# Substitutions in an antibody Fv against phosphoribosyl-AMP cyclohydrolase

The Fv covers a surface of *Methanococcoides burtonii* phosphoribosyl-AMP cyclohydrolase formed by the acidic N-terminus, a glutamate-rich helix, and neighbouring strands and loops. All structures and outcomes here are computational predictions, and none has been confirmed by experiment.

Target sequence: MIDLDTLKFDGNGLIGAIAQDNRTGEVLMFAFMNREALEKTIETGIAHYWSRSRQKLWKKGESSGHMQKVHELLIDCDMDAIILKISQEGGACHTGYRSCFYRNIEGDVVGEKVFDPADVY

Starting Fv: VH: EVQLVESGGGLVQPGGSLRLSCAASGFKLKYFPMNWVRQAPGKGLEWVGQIRIKLSGYTTHYAESVKGRFTISRDDSKNSLYLQMNSLKTEDTAVYYCARLMPIGAIKDYWGQGTTVTVSS VL: DIVMTQTPLSLSVTPGQPASISCKSSQSLLDEFGTIYLNWVLQKPGQSPQRLIYELSNRDSGVPDRFSGSGSGTDFTLKISRVEAEDVGVYYCMQNYDGYTFGQGTKLEIK

This is the structural model for those sequences.
């Protein structure tokens, strides 16, 4: 069992976290966790993140209903990043896409749109 | 090596009290909800209760058969879990297991070896 | 409370033959994410329980692939394709959809 105290949080107490579709392997979003977000995620099995802009803990999808069930946590070799293997309905992105990584570096939309934001927000 | 070691079992008269302890090693208890599960002689497994983590206020939940009589507590600084059993009945006679049961499935469950409680006049 | 009902309660199997254990829940164990919160736990003679299968069909590390779990939201099956002497013990289904409850157990014996 890895000691979670050995994780390398940055100078702001944050660690990068990738949400990955547990079934397909698709990378859905990148966010930050502090220690509280990690502890709540482990306790509940529901993904929790830290909002840098709002300076508070947030439970992914609490408002939208697009919560993320966590099946597995993976830690990189440097102990400074986490992958959450998750299931969720709908899209990870508030813009209506399955993945927040829906544009390529040329600016083209390459991702799958799975809901209309106007129907949710 | 992960170990959960229960202690404090013994013979007690009906109406008596007993306090069970569980010492954890190989992982930090503070990150995990912890459970007690019991097994009456020749019978199946029965969940007794759970205690949540500090961030969740150390809240507890109990099976109906033990509500009001049993109290689960933890001391994360000692890496220990406790079960205070009051108003004991003969039907409380069982082997009591300390268990880490995980809501994230890929994280392993762990069970102790059990401690025997006998309630008899 | 979610009631878990196992059949059979006892099973005697010739080595090398298949075994099958059924479990039924009093309500669906399927959540909105498509996860089925059904687990199988084995207690070998004189030992503590240990989880074999989580989330319906995922084997824990070190569990042989002759064990497989399947089912729907209320009806579940554990299969052992070829029973070996080391498989002796009591098998419990366990739900963790809402709290924790166990089936009555199925005792597997060789012969």
């Amino acid at each position: 069992m890895i000691d979670l105290d050995t994780l390398k949080f940055d100078g702001n107490g944050l660690i990068g976290a990738i949400a990955q579709d547990n079934r397909t392997g698709e990378v859905l979003m990148f966010a930050f966790m502090n220690r509280e977000a990690l502890e709540k995620t482990i306790e509940t099995g529901i993904a929790h993140y830290w909002s840098r802009s709002r300076q508070k803990l947030w439970k992914k999808g609490e408002s939208s209903g697009h919560m993320q069930k966590v099946h597995e946590l993976l830690i990189d070799c440097d102990m400074d990043a986490i992958i959450l293997k998750i299931s969720q309905e709908g899209g990870a992105c508030h813009t209506g896409y399955r993945s927040c990584f829906y544009r390529n570096i040329e600016g083209d939309v390459v991702g799958e749109k799975v809901f209309d934001p106007a129907d949710v927000y | 090596e992960v170990q959960l070691v229960e202690s404090g079992g013994g013979l007690v008269q009906p109406g008596g009290s007993l306090r069970l302890s569980c010492a954890a090693s190989g992982f930090k208890l503070k990150y995990f909800p912890m459970n007690w599960v019991r097994q009456a002689p020749g019978k199946g497994l029965e969940w007794v209760g759970q205690i949540r983590i500090k961030l969740s206020g150390y809240t507890t939940h109990y099976a109906e058969s033990v509500k009001g009589r049993f109290t689960i507590s933890r001391d994360d600084s000692k890496n220990s879990l406790y079960l205070q059993m009051n108003s004991l009945k003969t039907e409380d006679t069982a082997v009591y297991y300390c268990a880490r049961l995980m809501p994230i499935g890929a994280i392993k469950d762990y069970w102790g070896q059990g401690t025997t409680v006998t309630v008899s006049s | 409370d979610i009631v878990m009902t196992q059949t059979p309660l006892s099973l005697s199997v010739t080595p090398g033959q298949p075994a099958s254990i059924s479990c039924k829940s009093s309500q669906s164990l399927l959540d909105e994410f498509g996860t089925i919160y059904l687990n199988w736990v084995l207690q070998k003679p004189g030992q503590s329980p240990q989880r074999l299968i989580y989330e319906l069909s995922n084997r824990d590390s070190g569990v042989p692939d002759r064990f497989s779990g399947s089912g729907s939201g209320t009806d579940f099956t554990l299969k052992i394709s070829r029973v070996e002497a080391e498989d002796v013990g009591v098998y419990y289904c366990m739900q963790n959809y809402d709290g924790y409850t166990f089936g009555q157990g199925t005792k597997l014996e060789i012969k």

Numbering is sequential along each chain. H: and L: mark the binder's heavy and light chains, and unprefixed residues belong to the target. Each design is built on and compared with the baseline, the best design so far, initially the starting Fv.

## H:I53→N + H:L55→H

The H:I53→N + H:L55→H variant is predicted to perform worse than the baseline. In CDR-H2, asparagine trades packing against E39 for a hydrogen bond to its backbone, while histidine contacts E39 in place of K40. Poorer nonpolar coverage of the helix may be responsible, although neither substitution is isolated.

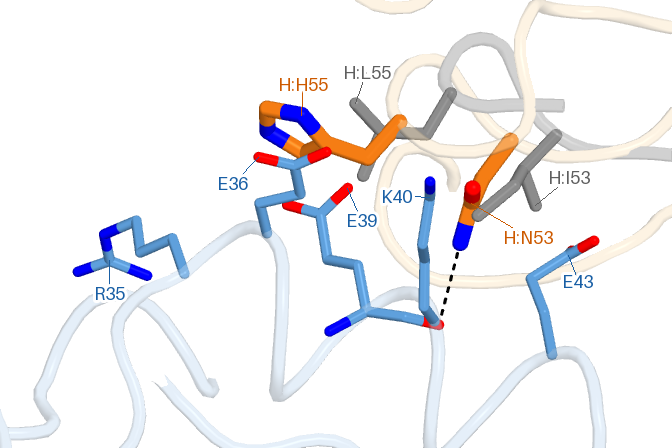
H:I53→N + H:L55→H beside E36, E39, K40 and E43, with old side chains gray, new ones orange and target residues blue. Here and below, any dashes link polar atoms that lie close in one sampled model; the text counts only contacts that most of the models share.

## H:I104→S

Per the model, H:I104→S probably impairs recognition severely. This CDR-H3 isoleucine lies against G45, V70, H71 and L73, whereas the serine variant cannot be placed reliably. A small polar side chain presumably cannot cover this largely hydrophobic patch.

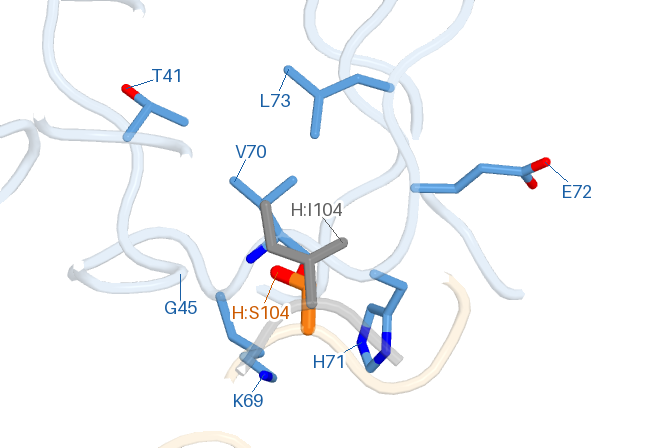
H:I104→S beside G45, V70, H71 and L73.

## H:A106→S

With H:A106→S, the complex is expected to be about as stable as before. Like alanine, serine in this CDR-H3 position hydrogen-bonds to the H71 backbone and rests against E72, so the added hydroxyl appears to offer little.

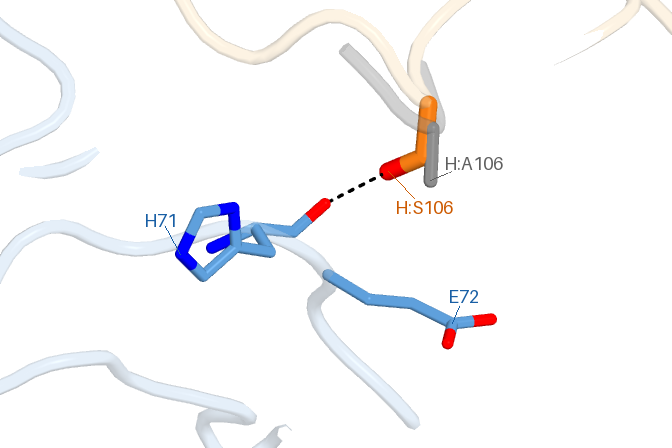
H:A106→S beside H71 and E72.

## H:Y31→D + H:L55→A + H:P103→K + H:I107→L

For predicted binding, H:Y31→D + H:L55→A + H:P103→K + H:I107→L is essentially inconsequential. In CDR-H1, aspartate gives up tyrosine's packing with D5 and E39 and forms a salt bridge to R35, perhaps offset by repulsion from D3 and E39. H:A55 still reaches E36 and K40, H:K103 retains T44, and H:L107 stays peripheral.

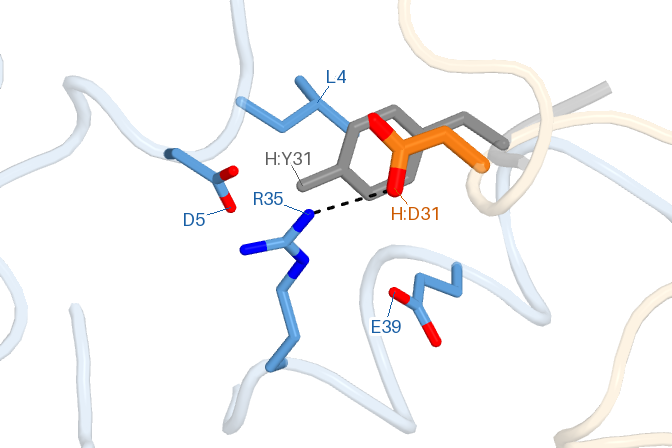
H:Y31→D beside L4, D5, R35 and E39.

## L:E32→L

Carrying L:E32→L, the binder forms a modelled interaction that roughly matches the baseline's. The CDR-L1 glutamate only grazes M67 and E89, and leucine merely brushes E89, suggesting that removing this charge is insufficient to help.

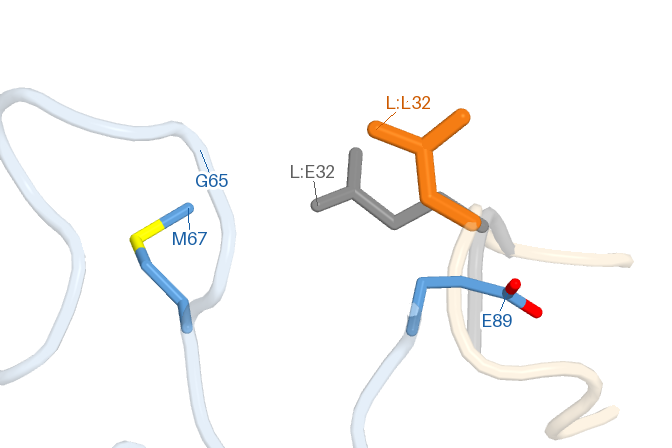
L:E32→L beside G65, M67 and E89.

## H:Y31→F + H:P33→Y + L:E32→K + L:F33→D

The model estimates that H:Y31→F + H:P33→Y + L:E32→K + L:F33→D slightly diminishes binding. H:Y33 gains packing against E43, and L:K32 bonds to the G65 backbone. However, H:F31 lacks tyrosine's hydrogen bonds to D5 and R35, and L:D33, though bonded to S87, abandons the hydrophobic I46 and M67. These losses may narrowly outweigh the gains.

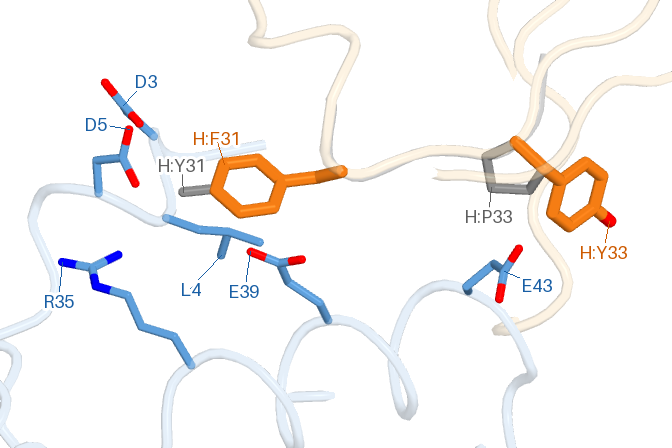
H:Y31→F + H:P33→Y beside D5, R35, E39 and E43.

## H:I104→Q

Against the target, the H:I104→Q variant is predicted to perform worse than the baseline. Glutamine keeps isoleucine's neighbours and adds hydrogen bonds to the T41 and I42 backbones, while L:E55 loses its salt bridge to K69. The new bonds plausibly fail to repay the cost of burying an amide.

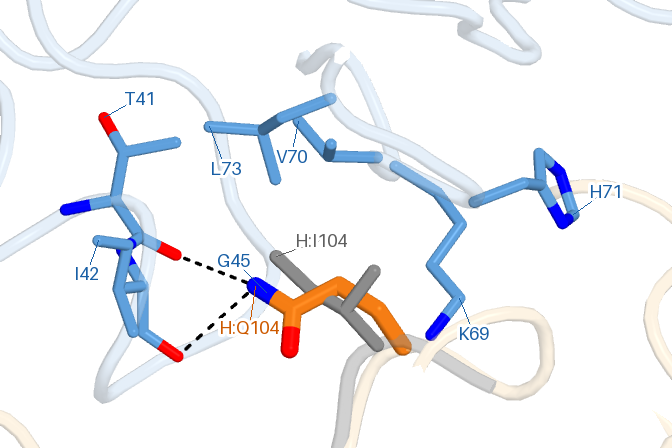
H:I104→Q beside T41, I42, V70 and L73.

## H:I104→N

In the model, H:I104→N probably causes a large loss of recognition. No dependable bound arrangement emerges to compare with isoleucine's fit against V70 and L73. Asparagine shares glutamine's polarity but has less reach, which may explain the heavier penalty.

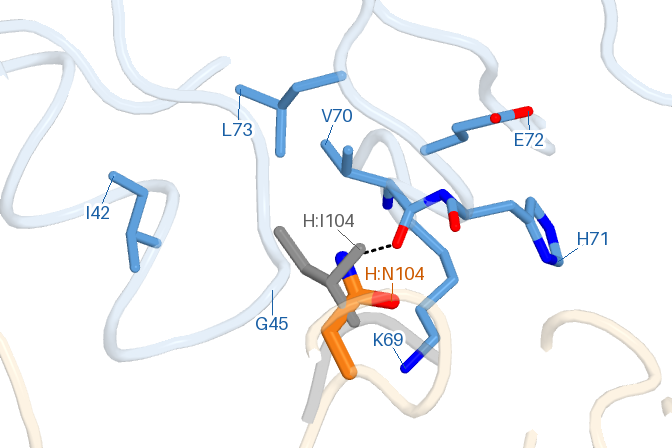
H:I104→N beside G45, V70, H71 and L73.

## H:L55→H + H:P103→S + H:A106→K + L:T35→P

If the binder acquires H:L55→H + H:P103→S + H:A106→K + L:T35→P, the complex is expected to remain about as stable. H:H55 adds contact with E39 and a backbone hydrogen bond to K40, and H:S103 bonds to the E43 backbone instead of K69. H:K106 loses the backbone bond to H71, which L:P35 still contacts. These exchanges apparently cancel.

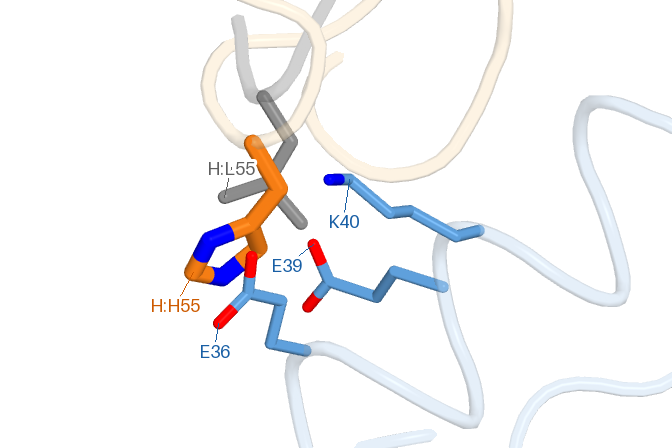
H:L55→H beside E36, E39 and K40.

## H:L55→A + L:E32→R

For predicted binding, H:L55→A + L:E32→R is beneficial, and this design becomes the baseline. Alanine relinquishes E36 but stays against K40, now bonding to it through the backbone. Arginine turns a marginal position into a salt bridge with E89 and a hydrogen bond to the G65 backbone. Charge complementarity is a plausible explanation, though the two contributions are not separated.

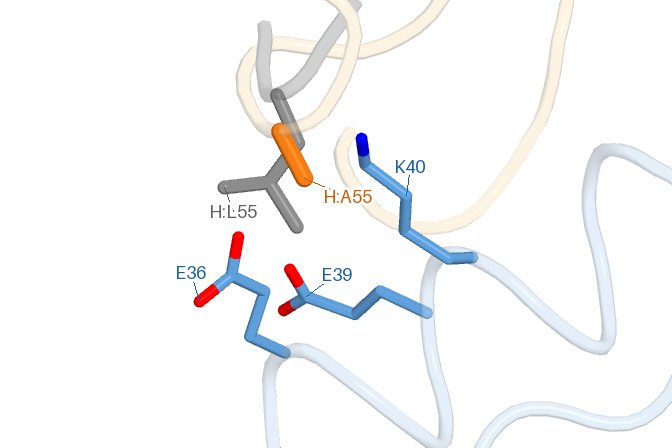
H:L55→A beside E36, E39 and K40.

## H:A55→D

Carrying H:A55→D, the binder forms a weaker modelled interaction than the baseline. Aspartate keeps the backbone bond to K40 but shifts its packing to E36 and brings a carboxylate near E39. Repulsion from the acidic helix is the likely cost.

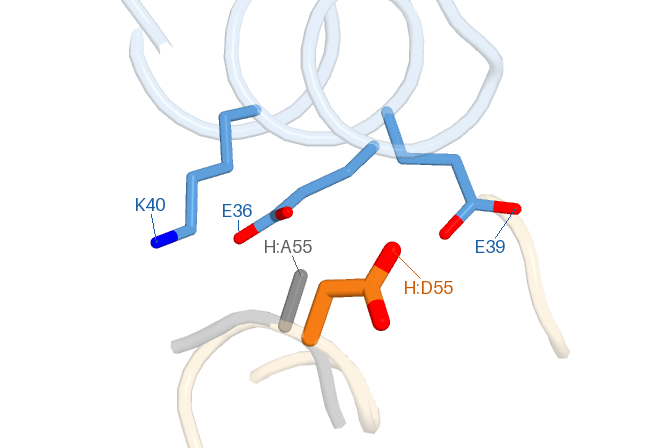
H:A55→D beside E36, E39 and K40.

## H:Y31→D + H:P33→K

By the model's estimate, H:Y31→D + H:P33→K reduces binding slightly. Lysine retains proline's contact with E43 and adds a bond to its backbone. Aspartate again exchanges tyrosine's broad contact for a salt bridge to R35 near the like-charged D3 and E39, which may tip the balance here.

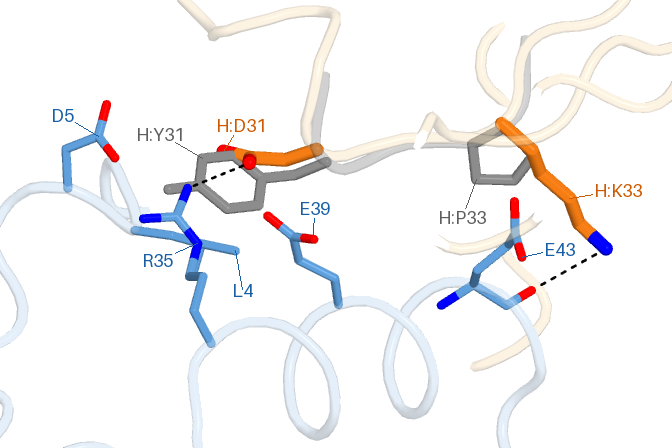
H:Y31→D + H:P33→K beside L4, R35, E39 and E43.

## H:R52→K + L:E55→Y

The H:R52→K + L:E55→Y variant is predicted to perform on par with the baseline. Lysine preserves a positive charge against E43, and in CDR-L2 tyrosine replaces the salt bridge to K69 with a hydrogen bond. Both target residues seem to keep adequate partners.

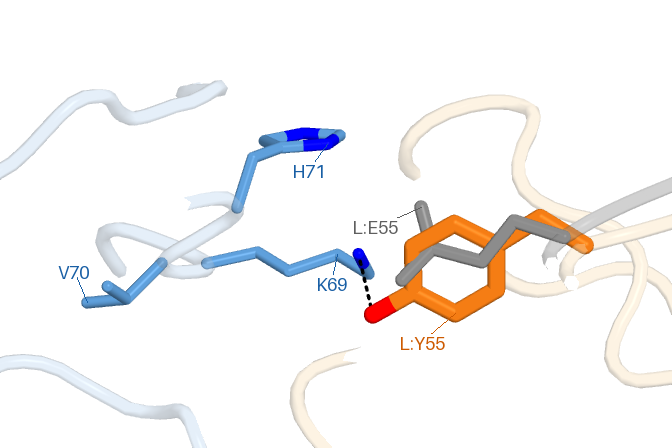
L:E55→Y beside K69, V70 and H71.

## H:K30→R + H:P33→K + H:K108→E + L:Y37→N

Per the model, H:K30→R + H:P33→K + H:K108→E + L:Y37→N probably enhances recognition, and all four enter the baseline. H:R30 keeps the salt bridge to D5 and adds one to E39, despite lying near R35. H:K33 sits against E43, which now also pairs ionically with H:R52. L:N37 hydrogen-bonds to K69, which tyrosine only skims, while H:108 has no persistent contact before or after. Better pairing with the target's acids may underlie this shared gain.

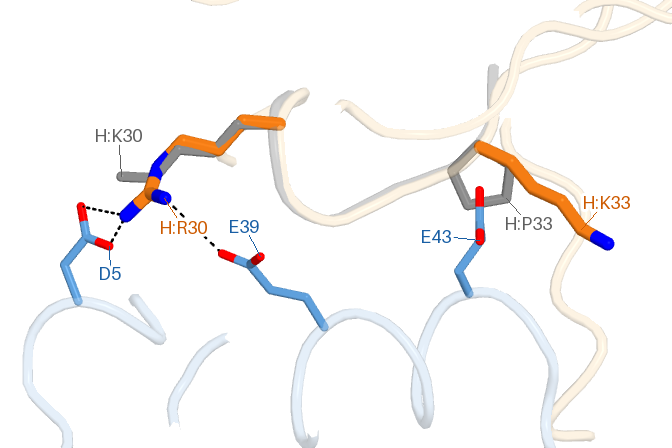
H:K30→R + H:P33→K beside D5, E39 and E43.

## H:A106→Y

With H:A106→Y, the complex is expected to be less stable. Tyrosine still meets E72, but the backbone bond to H71 disappears, as does contact between L:T35 and H71. Other designs lose these without an evident penalty, so the contacts leave the result unexplained, though the rigid ring may fit poorly.

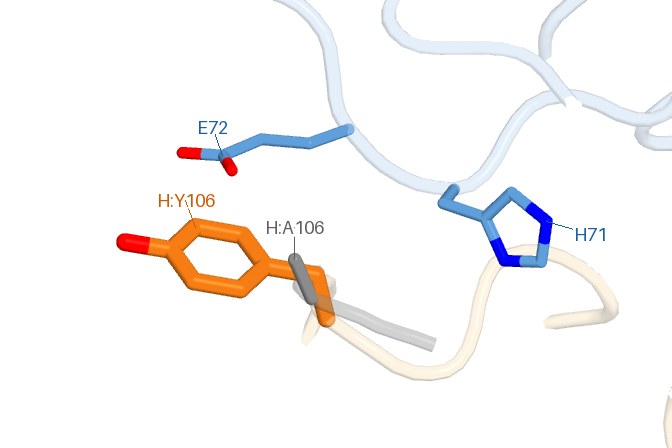
H:A106→Y beside H71 and E72.

## H:Y31→D + H:K33→P + H:I104→V + L:Y97→L

For computed binding, H:Y31→D + H:K33→P + H:I104→V + L:Y97→L makes little difference. Valine loses I42 and G45 but holds V70, H71 and L73, suggesting that nonpolar character matters more here than length. H:D31 again pairs with R35, H:P33 stays against E43, and L:97 remains without lasting target contact.

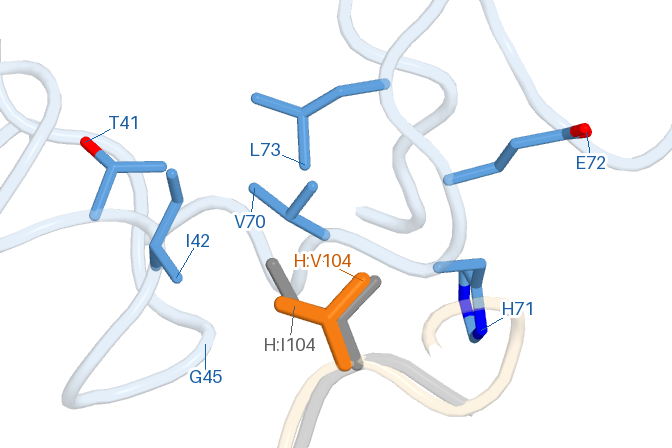
H:I104→V beside I42, G45, V70, H71 and L73.

## H:L29→S + H:Y31→N

Carrying H:L29→S + H:Y31→N, the binder is predicted to interact about as strongly as the baseline. Neither side chain at H:29 steadily engages the target. Asparagine retains only L4 among tyrosine's partners, implying that the bonds to D5 and R35 are dispensable in this background.

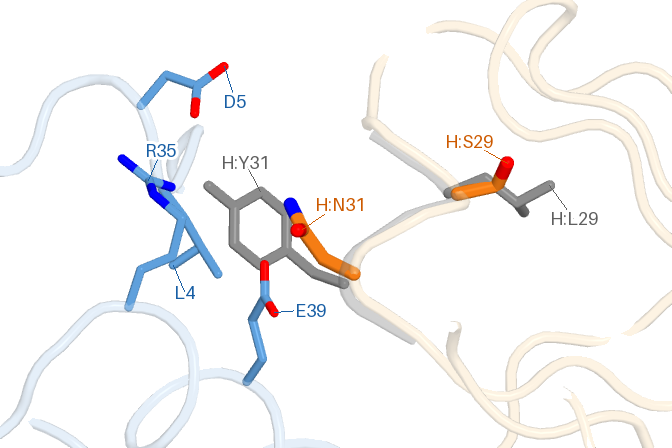
H:L29→S + H:Y31→N with L4, D5, R35 and E39.

## H:Y110→L

The model estimates that H:Y110→L slightly boosts binding, and the substitution is kept. The CDR-H3 tyrosine only brushes M1, and leucine has no consistent target contact. H:I104 exchanges I42 for E72, but such small shifts do not clearly explain the gain.

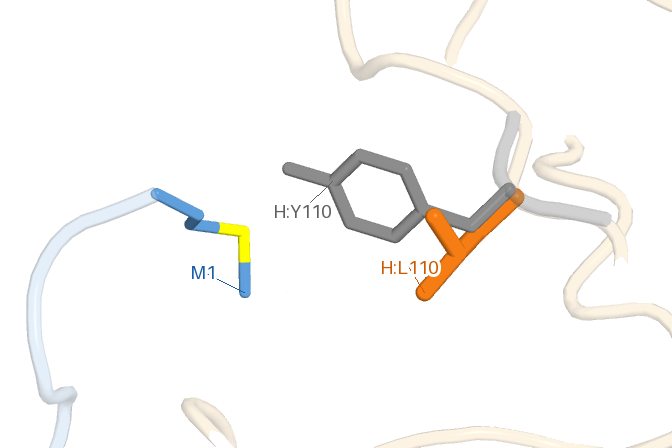
H:Y110→L shown with M1.

## The resulting Fv and the target's preferences

The best design carries H:K30→R + H:P33→K + H:L55→A + H:K108→E + H:Y110→L + L:E32→R + L:Y37→N and is predicted to bind far better than the starting Fv.

Final Fv: VH: EVQLVESGGGLVQPGGSLRLSCAASGFKLRYFKMNWVRQAPGKGLEWVGQIRIKASGYTTHYAESVKGRFTISRDDSKNSLYLQMNSLKTEDTAVYYCARLMPIGAIEDLWGQGTTVTVSS VL: DIVMTQTPLSLSVTPGQPASISCKSSQSLLDRFGTINLNWVLQKPGQSPQRLIYELSNRDSGVPDRFSGSGSGTDFTLKISRVEAEDVGVYYCMQNYDGYTFGQGTKLEIK

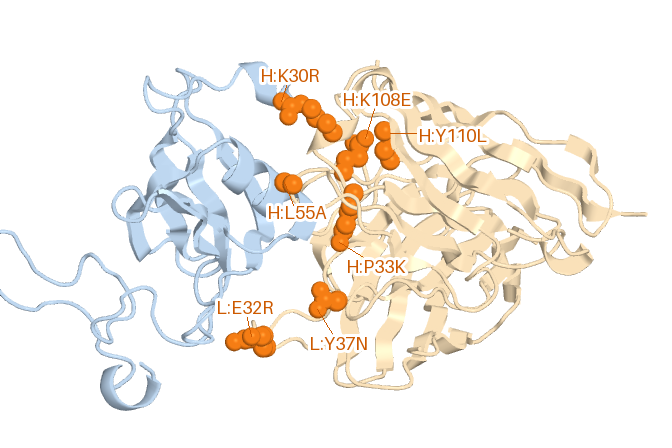
The final complex, with the target pale blue, the binder pale orange and side chains that differ from the start as orange spheres.

The predictions most clearly favor a branched hydrophobic side chain at H:104, against V70, H71 and L73, with alanine or serine sufficient at nearby H:106. Within combinations, they favor basic residues at H:30 and H:33 facing D5, E39 and E43, alongside the existing H:K28 and H:R52, and nonpolar H:I53 and H:A55 against the helix. In the light chain, the favored arrangement places arginine at L:32 near G65 and E89, phenylalanine at L:33 over I46 and M67, and a hydrogen-bond partner for K69 at L:37. H:31 appears fairly permissive despite its extensive contacts.

The predictions argue against polar residues at H:104, especially short ones, aspartate at H:55 beside the acidic helix, and tyrosine at H:106.